Substitutions in a minibinder against a DUF1398 domain-containing protein

The target is a DUF1398 domain-containing protein from a Bdellovibrionales bacterium.

Target sequence: MNKAILEETSTKSLSGEMTFPEVIMKLMSAGVESYRVDLYQNRKTFYMPNGEIYSESFDFQGPMIAADYSKAMLLSALEDIQNKRIDYRAFLKQIMLAGIANYHAYLNGRKVVYMSRNGELHVEDFPSAKK

Starting binder sequence: GNEEVREEAIEILEEAKEELEEALEESEDLEEADEEMIEILIEKIDELIELYKRSSPDDPEKMNEYFDLFFDLIREIVELKLRLERKAQ

A model of the two together, with the target as the first chain:
Amino acid sequence: MNKAILEETSTKSLSGEMTFPEVIMKLMSAGVESYRVDLYQNRKTFYMPNGEIYSESFDFQGPMIAADYSKAMLLSALEDIQNKRIDYRAFLKQIMLAGIANYHAYLNGRKVVYMSRNGELHVEDFPSAKK
Amino acid sequence: GNEEVREEAIEILEEAKEELEEALEESEDLEEADEEMIEILIEKIDELIELYKRSSPDDPEKMNEYFDLFFDLIREIVELKLRLERKAQ
């Protein structure tokens, strides 16, 4: 497991130097199966096919996670980051205001699952998987 | 944007090809099935690199198609590398 690549993708995502597709390509090349971002803890956990895990905190200050889930706000944040209207730090703030407590990106499943404080979920497929 | 994603994909594919070529050169005890799989993957890498190089980054349908191919190919390569590592232990 190449922890340096994993750390690089996290750092460069927060700085705006690396986009989501670039992150996904780097993580796939490093053999990552999936990763989870916990917005209560500001913690990112990477899962390898052989059962190894690597977990790190990320340096981020966001709002309190809204008590109620807003799918409309989540979809708006997704549209904005996909069209480069906001960066990743702004995206994280917006999904927390939408009530998202965590999300999990599944590289083999080609989807991201966003989850609220109460277990409401939204599945966002990778662009190629939407067909 | 899409030009940067295309360039990153090509770079990753070229690195993966070099690693697979080294595996073929350095291994005297490679199982025949693994050797055949490595050769197949190298061919697929070359084909996908050519598809990316001929593409326009302004064609989102093609970029999505090639990202899908990239996804499947890299997954196969990673699975093979893990299998070879276990055999080398």
């Amino acid at each position: 497991m190449n922890k340096a690549i994993l750390e690089e993708t996290s750092t460069k995502s927060l700085s705006g130097e690396m986009t989501f597709p670039e992150v996904i390509m780097k993580l796939m090349s490093a053999g990552v199966e999936s990763y989870r971002v916990d917005l209560y803890q500001n913690r990112k956990t990477f899962y390898m096919p052989n059962g190894e895990i690597y977990s790190e905190s990320f340096d981020f200050q966001g709002p309190m996670i809204a008590a109620d889930y807003s799918k409309a706000m989540l979809l708006s944040a997704l549209e904005d980051i996909q069209n480069k209207r906001i960066d990743y730090r702004a995206f994280l703030k917006q999904i927390m205001l939408a009530g998202i407590a965590n999300y999990h990106a599944y590289l083999n499943g080609r989807k991201v699952v966003y989850m609220s404080r109460n277990g409401e979920l939204h599945v966002e497929d990778f662009p190629s998987a939407k067909k | 944007g899409n030009e940067e994603v295309r360039e990153e994909a090509i770079e990753i594919l070229e690195e993966a090809k070099e690693e697979l070529e080294e595996a073929l050169e350095e291994s005297e005890d490679l199982e025949e099935a693994d050797e055949e799989m490595i050769e197949i993957l190298i061919e697929k890498i070359d084909e996908l690199i050519e598809l990316y190089k001929r593409s326009s980054p302004d064609d989102p349908e093609k970029m999505n198609e090639y990202f899908d191919l990239f996804f499947d190919l890299i997954r196969e390569i990673v699975e093979l590398k893990l299998r070879l590592e276990r055999k080398a232990q």

All structures and binding effects described here come from computation, and none has been measured.

1. Where does the p.Pro60Asn variant stand relative to the starting design in binding the target? Result: level with it, by prediction. Binder position 60, in helix 3, makes no lasting contact as either proline or asparagine, which probably explains the indifference. Elsewhere, the binder's Arg75 comes to rest against target Asn108, without evident benefit. The starting sequence remains the working design.

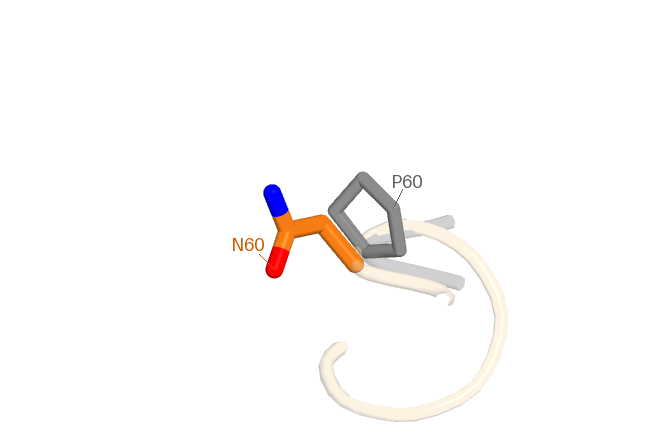
The p.Pro60Asn site, with no target residue near enough to draw; close-ups show the old side chain in gray, the new one in orange and target residues in blue. Throughout, dashed lines are the polar contacts of just the one model drawn; some don't hold up in repeat predictions, and the text doesn't count them.

2. Are p.Phe67Tyr and p.Arg75Gln, both in helix 3, worth making together? Result: probably, yes; a gain in binding is predicted. Tyr67 keeps the phenylalanine's contact with target Met25, adds one with Pro21 and hydrogen-bonds to the Pro21 backbone. Arg75 sits near the like charge of target Arg110, whereas neutral Gln75 hydrogen-bonds to Arg110 and Asn108 and lies against Met28. The binder's Asn64 also gains contact with target Ala129, while its Asp68 loses a salt bridge to Arg110. The added hydrogen bonds and the relief of repulsion could each help, so neither substitution can claim the credit alone. Both enter the working design.

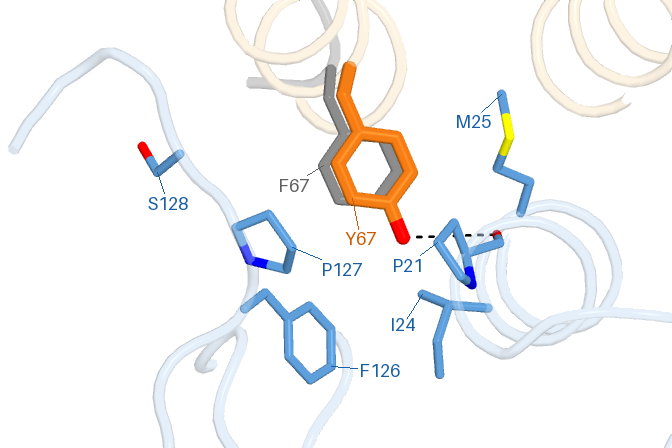
The p.Phe67Tyr substitution with target Pro21, Ile24, Met25, Phe126, Pro127 and Ser128.

3. Is p.Asp72Asn harmful or helpful to the complex? Result: harmful, according to the prediction. Asp72, in the binder's helix 3, forms salt bridges with target Arg110 and Lys130. Asparagine has almost the same shape but no charge, and keeps only a hydrogen bond to Arg110. The binder's Asp68 recovers its own bridge to Arg110, apparently without making up the difference. This suggests that the negative charge at 72 matters, and Asp72 stays.

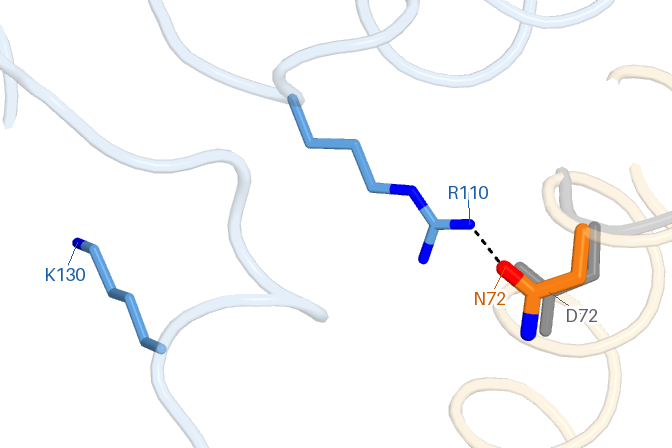
The p.Asp72Asn substitution with target Arg110 and Lys130.

4. What is the likely effect of p.Glu4Phe combined with p.Ile74Val? Result: a large predicted loss in binding. In the working design, Glu4 of helix 1 lies near the similarly charged target Glu22, and Ile74 of helix 3 rests on target Met28. The variant has no reliable modelled placement on the target, so its contacts cannot be read. Valine may be too short to cover Met28, or phenylalanine too bulky for position 4; the pairing leaves this open. Neither is kept.

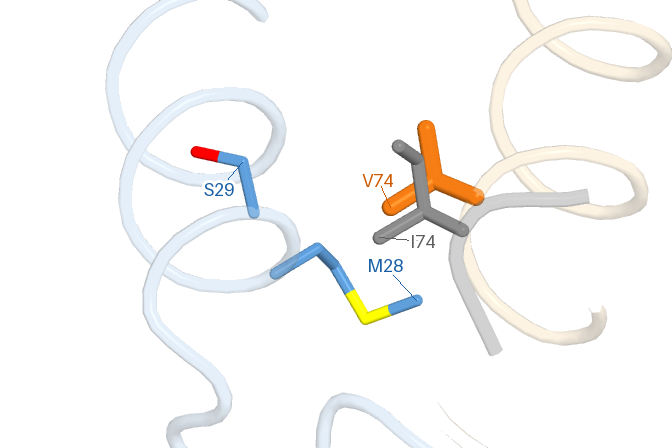
The p.Ile74Val substitution with target Met28 and Ser29.

5. Does p.Ile12His with p.Asn64Met make a better binder, a worse one or an equivalent one? Result: a much worse binder, as modelled. Ile12 in helix 1 lies against target Met25 and Lys26, while Asn64 in helix 3 meets target Ser128 and Ala129. No trustworthy complex emerges for the variant. A polar ring may suit the greasy Met25 side chain poorly, but the methionine at 64 could also be responsible. The working design is unchanged.

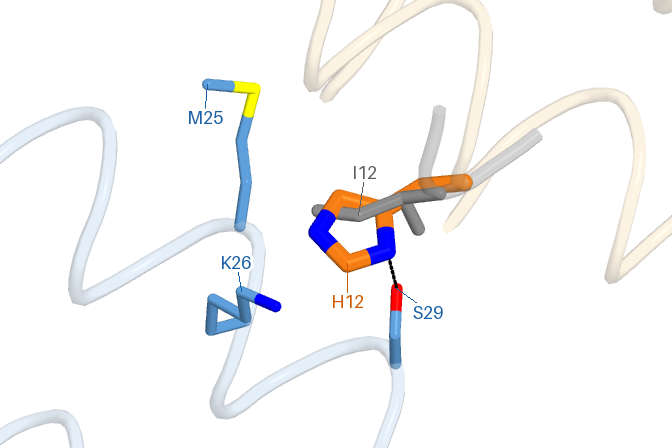
The p.Ile12His substitution with target Met25, Lys26 and Ser29.

6. How does the p.Phe70His variant compare with the working design? Result: the two are predicted to be about level. At this helix 3 position, histidine leans on target Met25 just as phenylalanine does, so a smaller, more polar ring seems able to do the job. Other contacts shuffle: the binder's Val5 moves from target Met25 to Thr19, its Ile12 leaves Lys26, and its Asp68 gains a backbone hydrogen bond to Arg110. Binder Glu8 replaces Glu4 as the like charge near target Glu22. With no net gain, Phe70 stays.

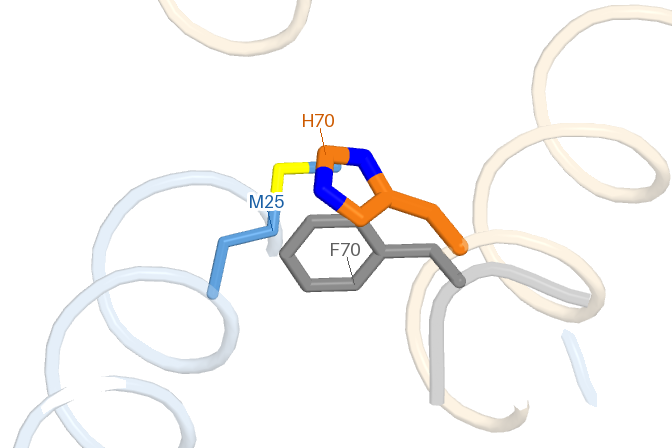
The p.Phe70His substitution with target Met25.

7. Would p.Glu65Lys together with p.Asp68Trp be worthwhile? Result: probably not; binding is predicted to fall steeply. Both sit in the binder's helix 3. Glu65 only grazes target Ala129, but Asp68 nestles against Ser128 and hydrogen-bonds to it and to the Ala129 backbone. The variant cannot be placed on the target with confidence. Tryptophan may crowd this loop and forfeit those bonds, although the charge reversal at 65 could contribute. Both are dropped.

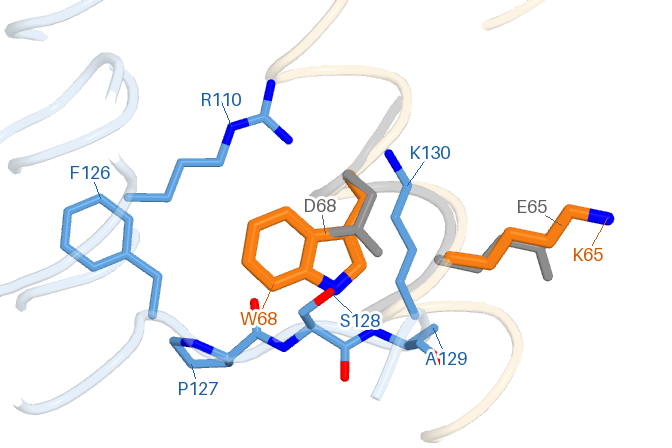
The p.Asp68Trp and p.Glu65Lys variant overlaid on the working design's pose, with target Arg110 and Phe126 through Lys130.

8. Does p.Ala9Phe help the complex or harm it? Result: it is predicted to do great harm. Ala9, in the binder's helix 1, touches target Met25 with nothing more than a methyl group. With phenylalanine there, the model finds no convincing binding arrangement. A plausible reading is that the ring has no room between the helix and Met25. Ala9 is retained.

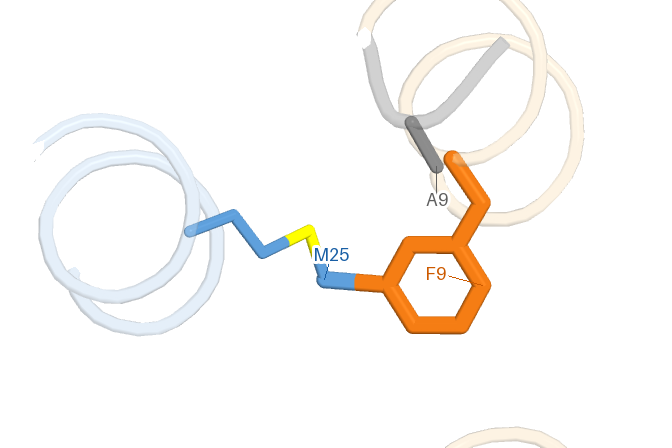
The p.Ala9Phe substitution with target Met25.

9. What should we expect from p.Ala9Leu at the same position? Result: a large computed loss in binding. Leucine is smaller and more flexible than phenylalanine, and normally a good partner for methionine, yet exchanging the alanine that faces target Met25 again leaves no dependable complex. Both side chains are hydrophobic, so size is the likelier problem. The working design keeps alanine.

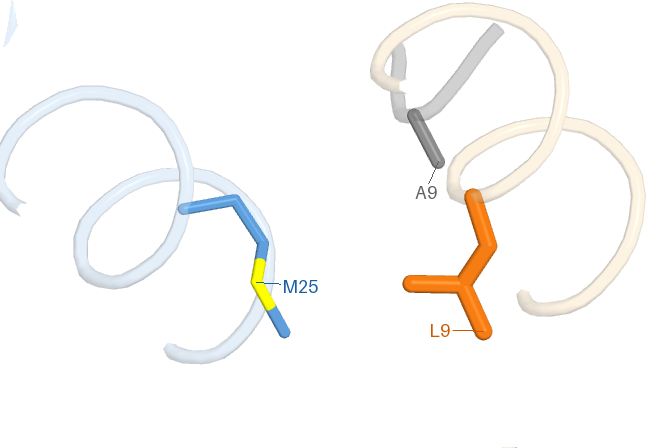
The p.Ala9Leu substitution with target Met25.

10. How does p.Leu82Asp rate: better, worse or equivalent? Result: equivalent in predicted binding. Leu82, late in the binder's helix 3, rests on target Pro49, whereas aspartate holds no steady contact. Elsewhere, binder Tyr67 picks up target Pro127. The Pro49 contact appears to lie at the rim of the interface and to contribute little. Leu82 remains.

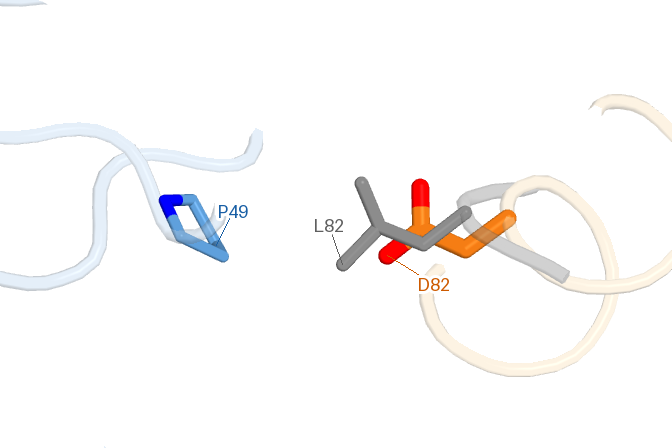
The p.Leu82Asp substitution with target Pro49.

11. Where does p.Ile74His stand against the working design? Result: far behind it in the prediction. Ile74 in helix 3 supplies a branched hydrocarbon surface to target Met28, and the histidine variant yields no credible pose. Histidine differs in both shape and polarity. Taken with the earlier variant containing valine, this suggests a close hydrophobic fit at 74, though only the present variant tests the position alone. Ile74 stays.

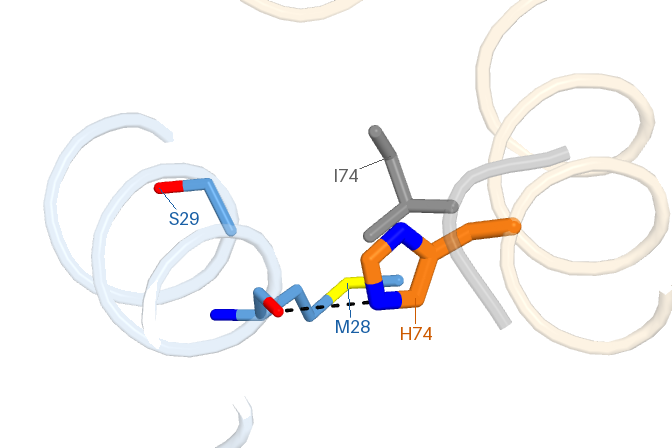
The p.Ile74His substitution with target Met28 and Ser29.

12. Is p.Glu8Leu worth making? Result: probably, yes; binding is predicted to improve. Glu8, in the binder's helix 1, lies along target Lys26 and forms a salt bridge with it. Leucine gives up the bridge but packs against both Lys26 and Glu22. Two other contacts lapse: binder Val5 with target Glu22, and binder Ala9 with target Met25. Charged side chains have hydrocarbon stems, and covering these may be worth more than an exposed ion pair; removing an acid near Glu22 may also help. Leu8 joins the working design.

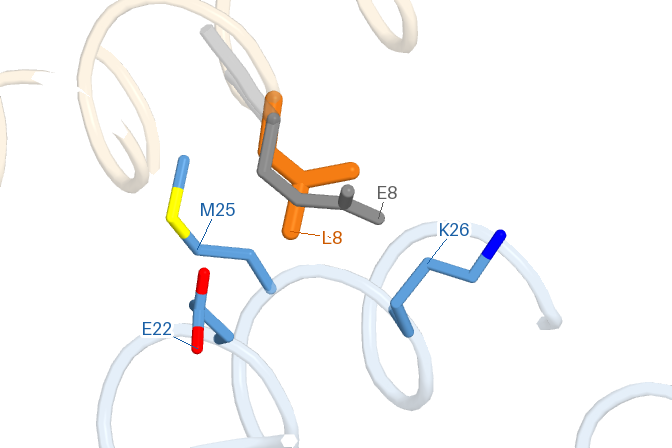
The p.Glu8Leu substitution with target Glu22, Met25 and Lys26.

13. Is the pairing of p.Ala9Thr and p.Asp68Glu harmful or helpful? Result: very harmful, by prediction. Binder Ala9 now only brushes target Met25, while binder Asp68 hydrogen-bonds to target Ser128 and the Ala129 backbone. The variant has no reliable pose from which to read new contacts. Threonine adds branched bulk where larger residues have already fared badly, and glutamate preserves the charge but extends its reach. Either could spoil a close fit, and neither is adopted.

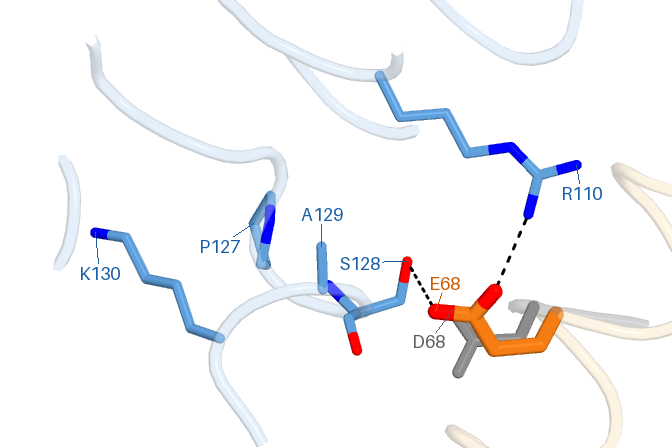
The p.Asp68Glu substitution with target Arg110 and Pro127 through Lys130.

14. What is p.Val78Tyr likely to do? Result: a loss in binding is predicted. Val78, in the binder's helix 3, sits against target Gly31. Tyrosine keeps that contact and reaches Pro49, while the binder's Leu82 loses its hold on the same proline. The ring may simply displace a neighbour, but since Leu82 seemed dispensable earlier, these contacts do not fully explain the loss. Val78 is kept.

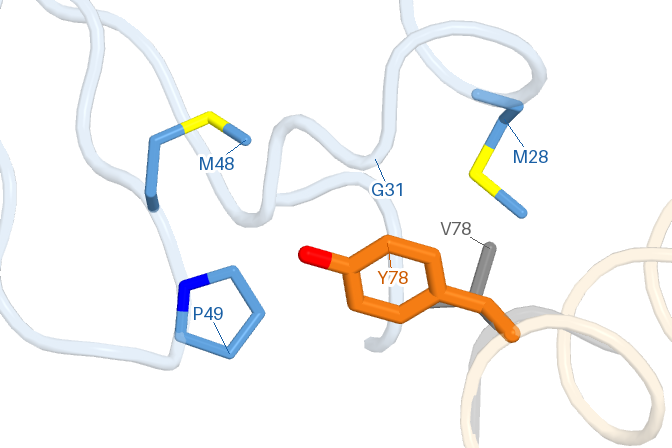
The p.Val78Tyr substitution with target Met28, Gly31, Met48 and Pro49.

15. Is the p.Phe71Leu variant a better, worse or equivalent binder? Result: a much better binder, as predicted. Phe71, in the middle of helix 3, touches target Ile24, Met28, Arg110 and Phe126. Leucine retains only Met28 and Arg110, but a backbone hydrogen bond to Arg110 appears. Nearby, binder Tyr67 regains its hydrogen bond to the target's Pro21 backbone, and binder Ile74 reaches target Ser29. Binder Gln75 leaves Met28 and now packs against target Asn108 instead of hydrogen-bonding to it. The smaller side chain may let the helix seat more comfortably, so touching more residues need not mean fitting better. Leu71 is carried forward.

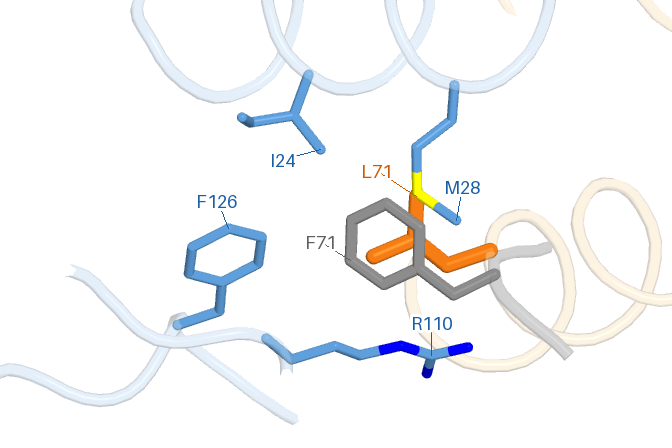
The p.Phe71Leu substitution with target Ile24, Met28, Arg110 and Phe126.

16. How does p.Glu22Lys, in the binder's helix 1, compare with the working design? Result: predicted binding is about level. Neither glutamate nor lysine keeps any regular contact with the target from this position. Even a charge reversal seems to matter little away from the interface, and the binder keeps its glutamate.

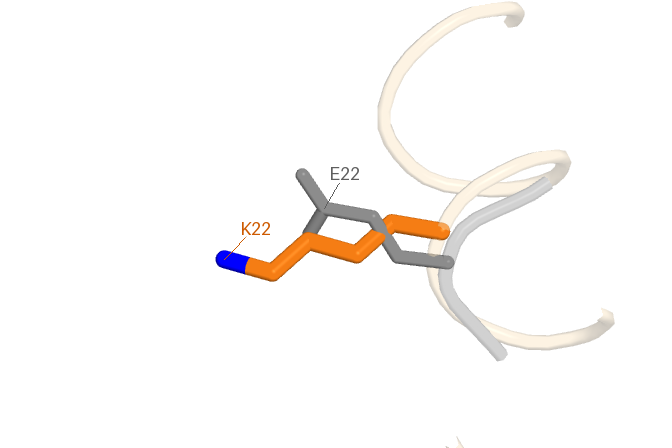
The binder's p.Glu22Lys site, with no target residue near enough to draw.

17. Are p.Gly1Arg and p.Gln75Tyr worth making together? Result: probably not; binding is predicted to fall. Gly1, at the binder's N-terminal tip, scarcely meets target Lys84, and arginine puts a like charge beside that lysine. In helix 3, Tyr75 keeps the glutamine's packing against target Asn108 but loses its hydrogen bond to Arg110. The backbone hydrogen bond from binder Leu71 to Arg110 disappears too. Repulsion and lost bonds are both plausible causes, and this variant cannot separate them. Neither substitution is kept.

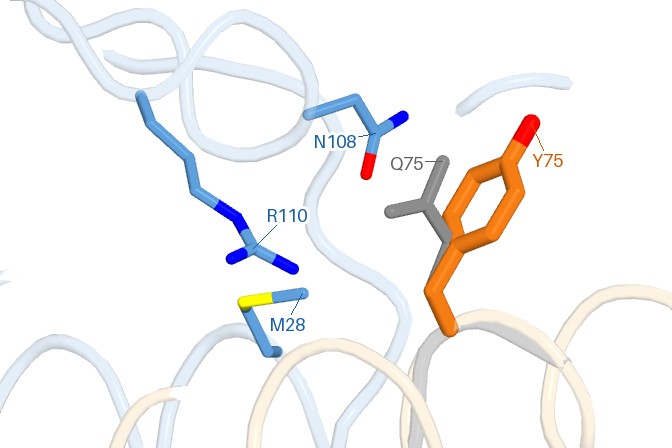
The p.Gln75Tyr substitution with target Met28, Asn108 and Arg110.

The best design overall carries p.Glu8Leu, p.Phe67Tyr, p.Phe71Leu and p.Arg75Gln. It is predicted to bind far better than the starting design, with a confidently modelled interface.

Final binder sequence: GNEEVRELAIEILEEAKEELEEALEESEDLEEADEEMIEILIEKIDELIELYKRSSPDDPEKMNEYYDLFLDLIQEIVELKLRLERKAQ

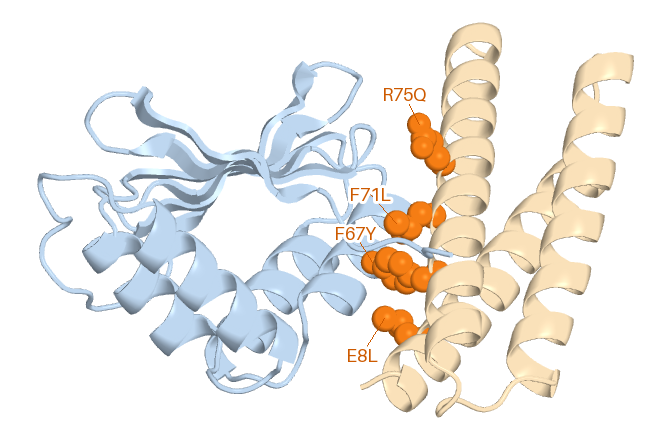
The whole final complex, with the target pale blue, the binder pale orange and the side chains that differ from the start as orange spheres.

What, then, does this target want from a binder? The predictions favor a close hydrophobic fit around its Met25 and Met28. Binder Val5, Leu8, Ile12, Tyr67 and Phe70 surround Met25, with Leu8 also covering target Glu22 and Lys26, and Tyr67 hydrogen-bonding to the target's Pro21 backbone. Over Met28, they favor aliphatic side chains: leucine rather than phenylalanine at binder position 71, and isoleucine at 74. Facing target Arg110, they favor a negative charge at 72 and probably a neutral hydrogen-bonding amide at 75.

The predictions argue against enlarging binder Ala9, putting histidine at 74 or tyrosine at 78, and neutralizing Asp72. Less certainly, because the evidence comes from paired substitutions, they discourage replacing binder Asp68 beside target Ser128, or placing positive charge near target Arg110 or Lys84. Binder positions 22, 60, 70 and 82 tolerate the substitutions tried, with no predicted gain.